# Changing a minibinder against RimM

The target was ribosome maturation factor RimM from a Xanthomonadales bacterium.

Target sequence: MSESSATADTRWVALGRLGKTHGLAGWMWIRSDCDPADAIFQYQPLRARQGKQCMDVIWEQSQIHAKGMIAKISGIDSPEQAKLWTSAVLEIPRDALPDAGEDSWYWADLQGLRVIGVDGFDFGKIDHLFDTGGGTIMAVRRGGKERLVPFILDQVVKQVNIAEGLITVDWDPDF

Starting binder sequence: QTAEELIFRYSLRLAKAKTSEEVNELAKSFMRDVREGDFDPEEKRELAIFYVKMMQVKQEFELEELLRQ

Predicted complex (target, then binder):
Amino acid sequence: MSESSATADTRWVALGRLGKTHGLAGWMWIRSDCDPADAIFQYQPLRARQGKQCMDVIWEQSQIHAKGMIAKISGIDSPEQAKLWTSAVLEIPRDALPDAGEDSWYWADLQGLRVIGVDGFDFGKIDHLFDTGGGTIMAVRRGGKERLVPFILDQVVKQVNIAEGLITVDWDPDF
Amino acid sequence: QTAEELIFRYSLRLAKAKTSEEVNELAKSFMRDVREGDFDPEEKRELAIFYVKMMQVKQEFELEELLRQ
């Protein structure tokens, strides 16, 4: 069964990047953003994207070493072929990722959502998120102004509505 | 007053807090001081990080208080 994403509405999530070629048979080093790192070998459908070029990625083999991970992609059989794809982004359709679970969200799903205060104040849209070691903070932007809003359920974040593209917060916009 | 000085003052008060409500009152006071202060973006980042720490402490007290019931 093909799970290829042919529609223009498909959103792709980066899971890592292809690295340098390894050896003479087309193996490549893999940079994984997954946790655990080798989970990247279990997700499908996966593509490599470099600028406007894309290819489907089907793993033939992988090896995990102390220095990192290498893998063999079906159809990439020489260093010359592999070199063309060094630094390509490894991506999966958002719909192919497992659900994040109750009261959990992937950062990719939160980026770009509109943030509205409980009193109606428009904080803008989430530009990015970052971790503080003890919790997550949303960097929210409107018109060149950035506001930092802690992502703390119940205390600050009152509702997350992915379908409507909205997050409701109890936060002081003048913080 | 700098963000570092404000955080230091509230860190001392946070260390003395004994209940989740005391931490909540500290957090309200902290938010007011941040609003009324004049802090640059990097200072605002430090202040937001400290707020998250205060809420972690509040949550720890809330759990302890629940378990006593």

All structures and binding effects described here were predicted by computation, and none was measured.

## Met55Ile + Gln59Lys

Met55Ile + Gln59Lys, both in binder helix 3, was predicted to be advantageous. Ile55 lay against the target's Ile152 and Gln155, as methionine had. Gln59 had only grazed target Ile152, whereas Lys59 hydrogen-bonded to the backbone of target Leu153. Either that bond or the less flexible hydrophobic side chain at 55 could have helped. This mutant replaced the starting binder as the template.

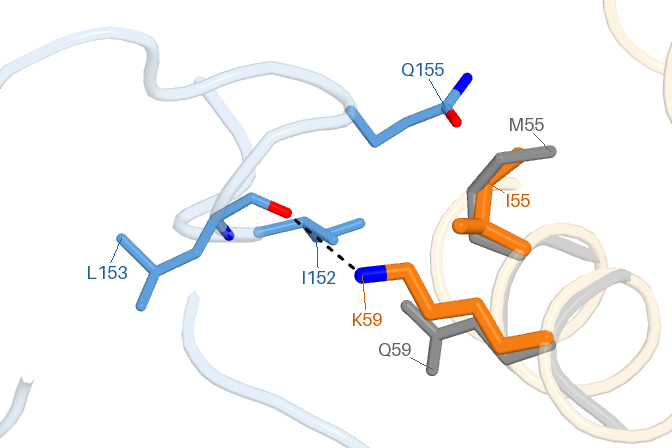
Met55Ile + Gln59Lys beside target Ile152, Leu153 and Gln155, with old side chains gray, new ones orange and target residues blue. Only one of the repeated predictions is pictured each time, with dashes for its possible hydrogen bonds; the text goes by what most predictions agree on, which may be fewer bonds.

## Gln56Asp + Lys58Gln

Gln56Asp + Lys58Gln gave a predicted loss and was dropped. Binder position 56 only brushed target Gly134 with either side chain. Lys58 had hydrogen-bonded to target Gln155, but the shorter glutamine found no lasting partner. Lost reach was a plausible cause, although aspartate, which favors helices poorly, may have contributed.

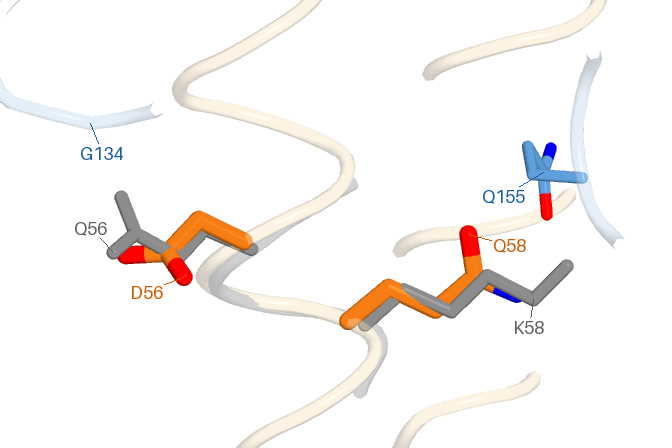
Gln56Asp + Lys58Gln with target Gly134 and Gln155.

## Val34Asp + Lys58Tyr

A large predicted loss followed Val34Asp + Lys58Tyr, so the template stood. Val34, in helix 2, had rested against target Phe175, and Lys58 had bonded to target Gln155. Neither replacement kept a stable contact, and the binder sat differently on the target. A carboxylate is costly to bury beside an aromatic ring, which may explain part of the loss.

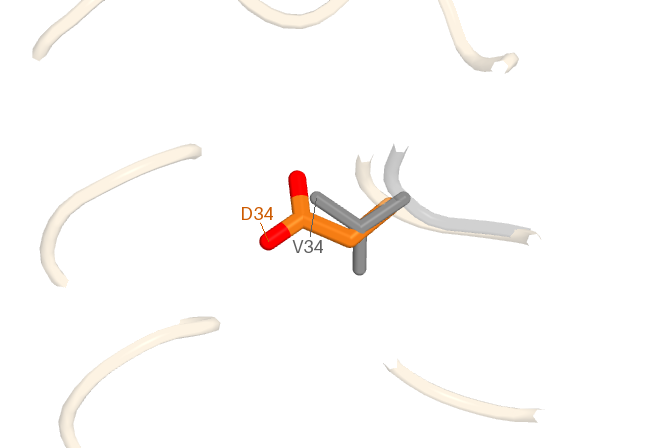
Val34Asp, with the old binder overlaid on the new pose and no target residue near enough to draw.

## Arg45Met + Tyr51His

Arg45Met + Tyr51His was predicted to be severely damaging and was discarded. In the template's helix 3, Arg45 lay along target Phe130 and Leu148, while Tyr51 met target Pro150, Ile152 and Trp171 and hydrogen-bonded to Gln155. The mutant could not be placed reliably, so its contacts were unknown. Histidine may have been a poor match for a site that used both tyrosine's ring and its hydrogen bonding.

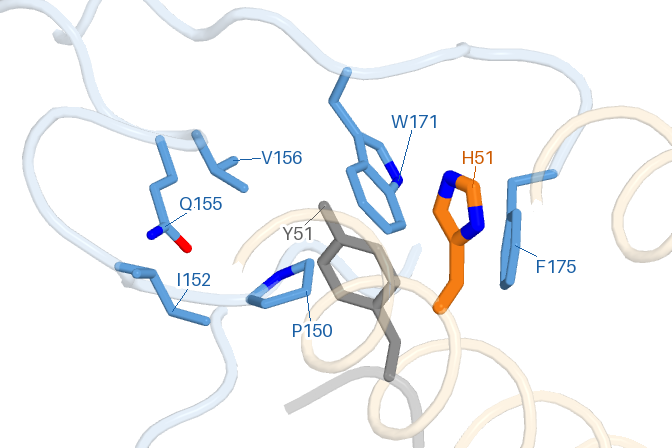
Tyr51His with target residues including Pro150, Ile152, Gln155 and Trp171.

## Met31Gln + Lys44Arg

Met31Gln + Lys44Arg was predicted to be tolerated, faring about as well as the template, which was retained. In helix 2, Gln31 kept methionine's contact with target Phe175 but lost Trp171. In helix 3, Arg44 preserved lysine's packing and backbone hydrogen bond with target Phe175 and added a bond to the backbone of Asp174. Binder Ala48 lost touch with Phe175. These differences may have cancelled, or each may have mattered little.

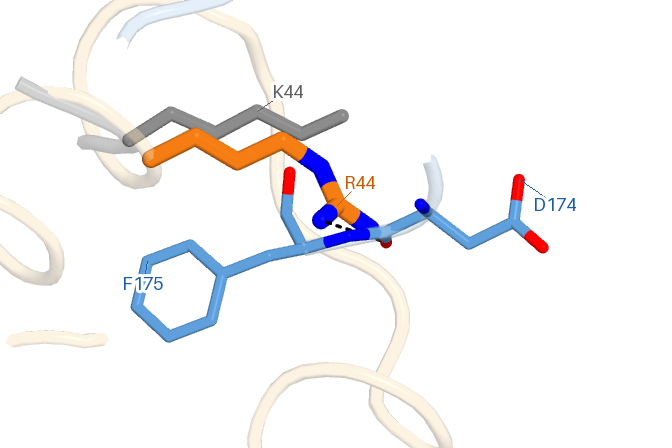
Lys44Arg beside target Asp174 and Phe175.

## Leu47Phe + Val52Ile

Leu47Phe + Val52Ile produced a predicted loss and was not kept. Both helix 3 positions retained their target partners: Phe175 for residue 47, and Gly135, Ile137 and Pro150 for residue 52. Binder Gln56 gained a hydrogen bond to the target backbone at Gly134, but Ala48 parted from target Phe175 and Tyr51 from target Pro150. The added bulk may have eased these neighbors away from the surface.

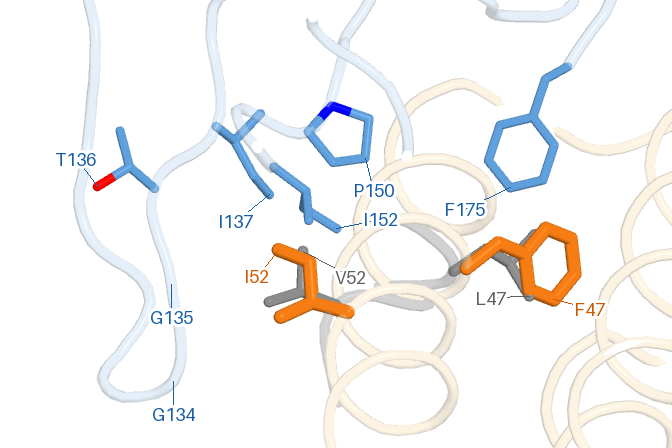
Leu47Phe + Val52Ile with target residues including Gly135, Ile137, Pro150 and Phe175.

## Lys44Tyr + Ala48Gln

For Lys44Tyr + Ala48Gln the predicted loss was large, and the template stayed. Lys44 had bonded to the backbone of target Phe175, and Ala48 had nestled against target Leu148 and Phe175. No trustworthy arrangement emerged for the mutant. Removing the lysine's flexible hydrogen-bond donor or putting a larger, polar group in alanine's hydrophobic niche could each have been responsible.

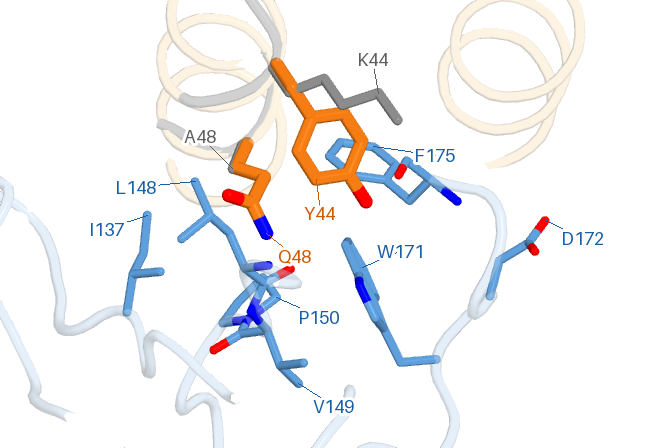
Lys44Tyr + Ala48Gln overlaid on the template's pose, near target Leu148, Trp171 and Phe175.

## Arg45Phe + Tyr51Trp

Arg45Phe + Tyr51Trp was rejected with a heavy predicted loss. The binder's placement became uncertain, leaving no dependable counterpart to Arg45's contacts with target Phe130 and Leu148 or Tyr51's around target Pro150. Tryptophan is bulkier than tyrosine and lacks its hydroxyl. Aromatic character alone was apparently insufficient at one or both positions, despite their hydrophobic surroundings.

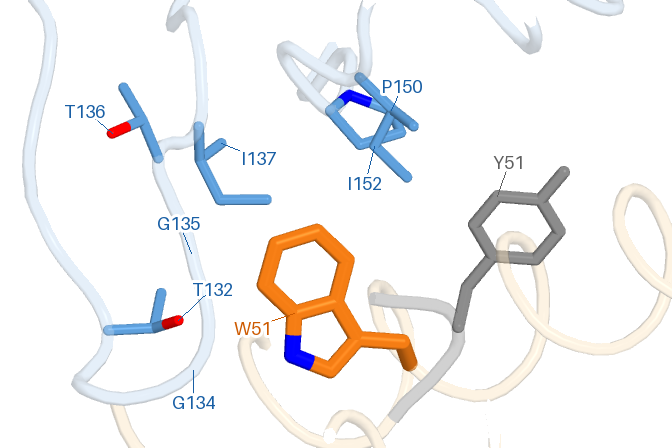
Tyr51Trp with target residues including Ile137, Pro150 and Ile152.

## Tyr51Glu + Lys59Pro

Tyr51Glu + Lys59Pro was predicted to be highly damaging and went no further. With no reliable model of the complex, the reasons could only be inferred. Glutamate put a charge where the binder's ring had met target Pro150, Ile152 and Trp171. Proline removed the side chain that had bonded to target Leu153 and, lacking a backbone amide hydrogen, may have distorted helix 3.

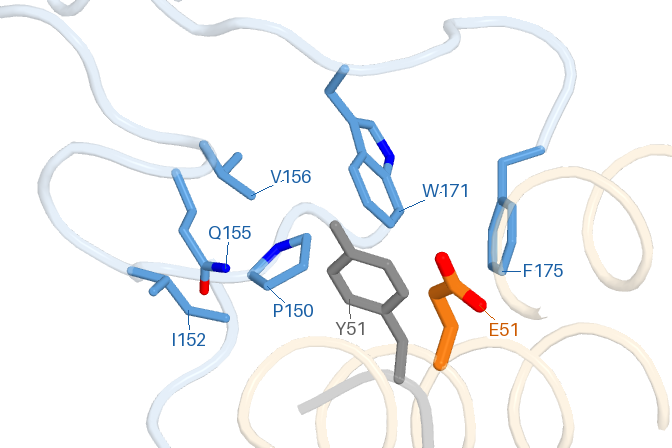
Tyr51Glu with target residues including Pro150, Ile152 and Trp171.

## Ile49Phe + Lys59Trp

Ile49Phe + Lys59Trp brought a large predicted loss, leaving the template unchanged. Ile49, in helix 3, had touched target Thr132, and Lys59 had bonded to the backbone of target Leu153. Large rings may have fitted poorly against these loop residues, but the mutant's position was too uncertain to show it.

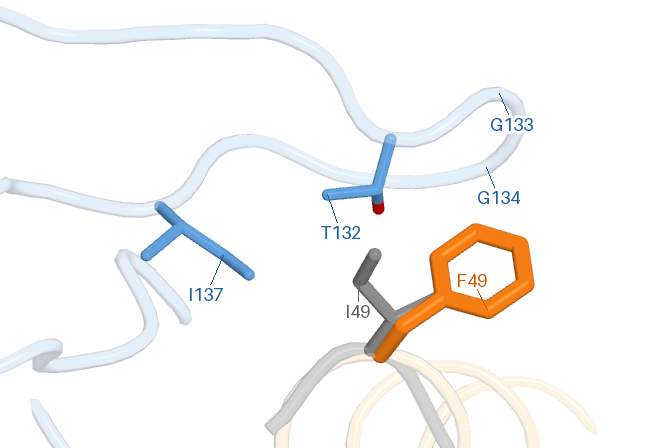
Ile49Phe with target Thr132, Gly133, Gly134 and Ile137.

## Met31Pro + Pro41Ala

Met31Pro + Pro41Ala yielded a predicted gain and became the template, carrying Ile55 and Lys59 with it. Pro31 still touched target Phe175 but gave up methionine's contact with Trp171, and binder Ala48 slipped away from Phe175. Position 41 had no persistent target contact before or after. The contacts therefore did not explain the gain. Adding a proline to helix 2 and removing one from helix 3 may have altered the binder's own shape or stability.

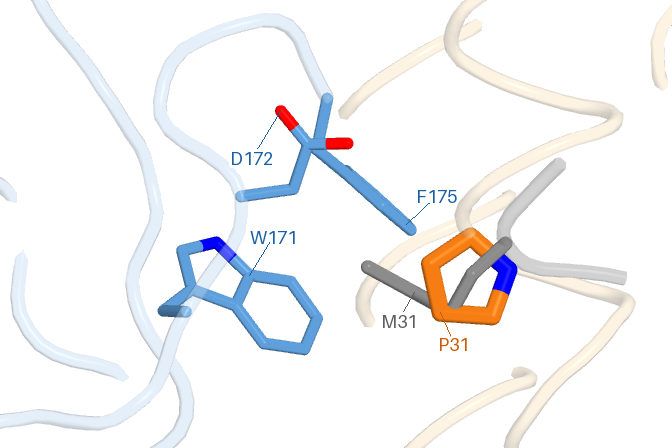
Met31Pro beside target Trp171, Asp172 and Phe175.

## Val34Ile + Ile49Leu

Val34Ile + Ile49Leu was predicted to be strongly damaging relative to the new template and was set aside. Ile34 still met target Phe175, Leu49 reached target Ile137 as well as Thr132, and binder Gln56 gained a bond to the backbone of target Gly134. However, binder Phe30 and Leu47 both lost Phe175. Even conservative changes seemed able to upset the fit around that ring.

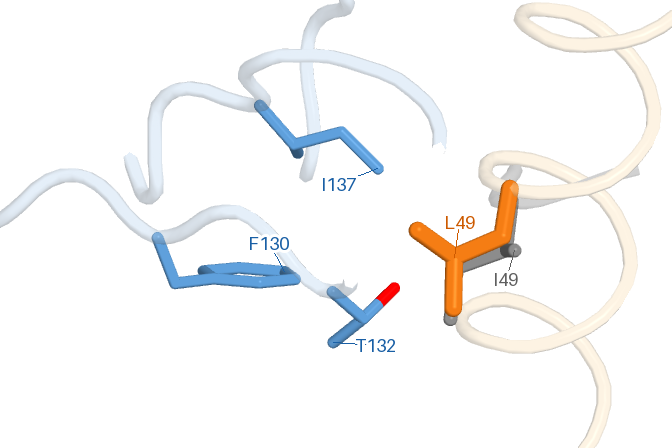
Ile49Leu beside target Phe130, Thr132 and Ile137.

## Pro31Thr + Ala48Tyr

With Pro31Thr + Ala48Tyr came a large predicted loss, and neither change was kept. Thr31 touched target Phe175 as proline had. Ala48 had met only target Leu148, whereas Tyr48 also bonded to its backbone and reached Pro150, Trp171 and Phe175. Binder Lys59 regained its bond to target Leu153, absent from this template. Yet binder Phe30 and Leu47 lost target Phe175, and Val52 lost target Gly135, suggesting that tyrosine gained contacts at its neighbors' expense.

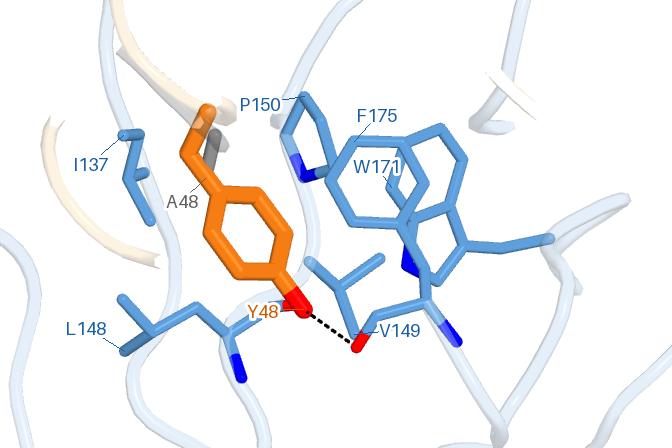
Ala48Tyr among target residues including Leu148, Pro150, Trp171 and Phe175.

## Arg35Glu + Ala48Arg

Arg35Glu + Ala48Arg was predicted to be very damaging, so the template remained. Arg35, in helix 2, had formed salt bridges with target Asp172 and Asp174, which glutamate would be expected to repel. Arginine at 48 introduced a long, charged side chain where a methyl group had faced target Leu148. Both were plausible causes, but no credible bound arrangement was available to examine.

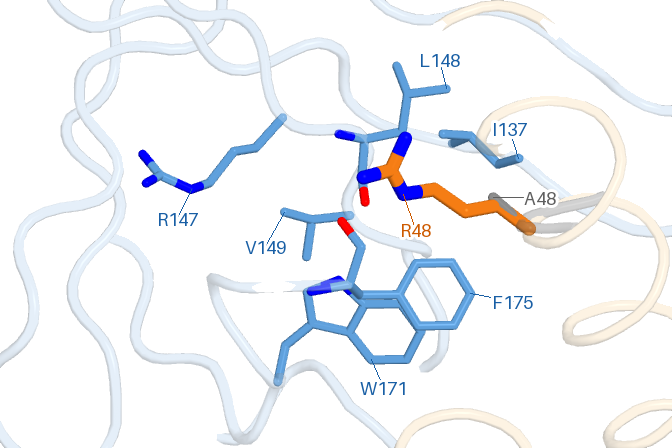
Ala48Arg overlaid on the template's pose, near target Leu148, Trp171 and Phe175.

## Phe30Val + Ala48Met

Phe30Val + Ala48Met led to a predicted loss and was not adopted. In helix 2, the small Val30 scarcely reached target Phe175, which phenylalanine had leaned against. Met48 spread beyond target Leu148 to Ile137, Pro150, Trp171 and Phe175, and binder Pro31 picked up Trp171. Meanwhile, Lys44's hydrogen bond and Leu47's contact with target Phe175 disappeared, and Tyr51 left target Ile152. The new packing apparently did not repay what was lost.

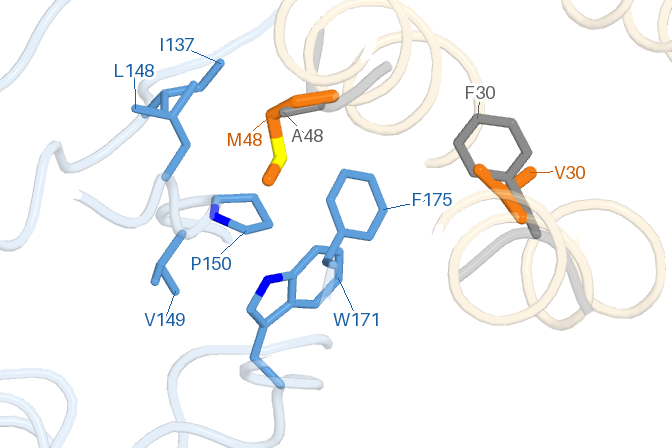
Phe30Val + Ala48Met with target residues including Leu148, Trp171 and Phe175.

## Phe30Met + Pro31Tyr

The predicted loss from Phe30Met + Pro31Tyr was large, and the mutant was dropped. Met30 did not hold phenylalanine's contact with target Phe175. Tyr31 kept Phe175, added target Trp171 and Asp172, and bonded to the latter's backbone. Binder Lys44 gained a backbone bond to target Asp174, and Gln56 settled against target Gly134. Binder Arg35, though now lying against Asp172, lost its salt bridges to both aspartates. Those bridges and the Phe30 contact may have outweighed the additions.

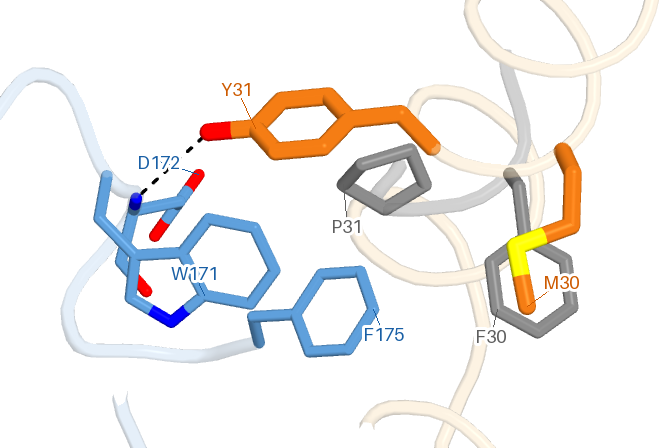
Phe30Met + Pro31Tyr beside target Trp171, Asp172 and Phe175.

## Arg45Gln + Val52Asn

Arg45Gln + Val52Asn was predicted to be damaging and did not replace the template. Gln45 maintained arginine's contacts with target Phe130 and Leu148. Asn52 traded valine's packing against target Gly135, Ile137 and Pro150 for a contact with Ile152 and a hydrogen bond to the Thr136 backbone. Losing that nonpolar fit was a likely cause, although the charge removed at 45 could also have mattered.

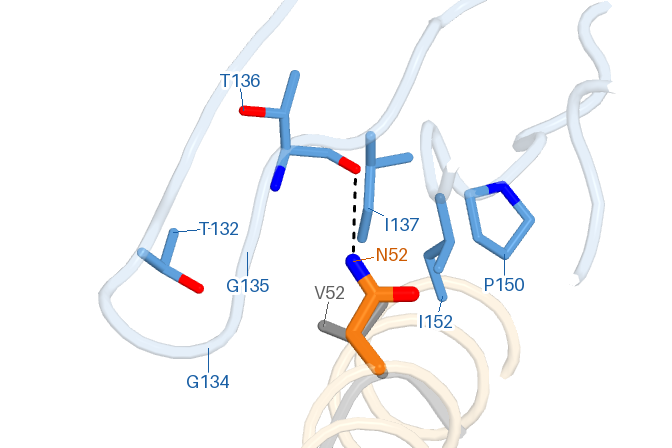
Val52Asn with target residues including Gly135, Thr136, Ile137, Pro150 and Ile152.

## The resulting binder

The best design overall carried Met31Pro + Pro41Ala + Met55Ile + Gln59Lys, a large predicted gain over the start.

Final binder sequence: QTAEELIFRYSLRLAKAKTSEEVNELAKSFPRDVREGDFDAEEKRELAIFYVKMIQVKKEFELEELLRQ

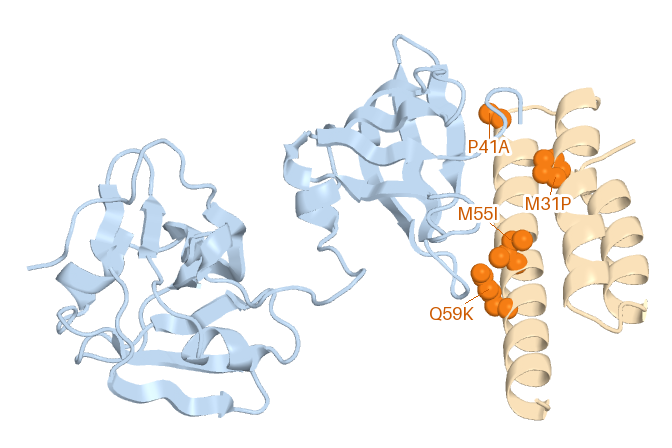
The final complex, with the target pale blue, the binder pale orange and side chains differing from the start as orange spheres.

## What RimM wanted from a binder

Because changes came in pairs, each position's preference remained an inference. The predictions favored a close-fitting cluster around target Phe175, built from binder Phe30, Pro31, Val34 and Leu47, with Lys44 bonding to the target backbone. Beside it, they favored a positive Arg35 facing target Asp172 and Asp174.

Along binder helix 3, they favored the long Arg45 against target Phe130 and Leu148, a small Ala48, and Tyr51 for both packing and hydrogen bonding. Branched hydrophobic residues suited the rest of that face: Ile49 at target Thr132, Val52 at target Ile137 and Pro150, and Ile55 at target Ile152. Lys58 supplied a long donor for target Gln155, whereas Lys59's bond did not persist in the final model.

The predictions argued against enlarging binder position 48, replacing Tyr51, putting polar groups at 34 or 52, and reversing the charge at 35. They also disfavored adding contacts at the cost of the existing fit around target Phe175.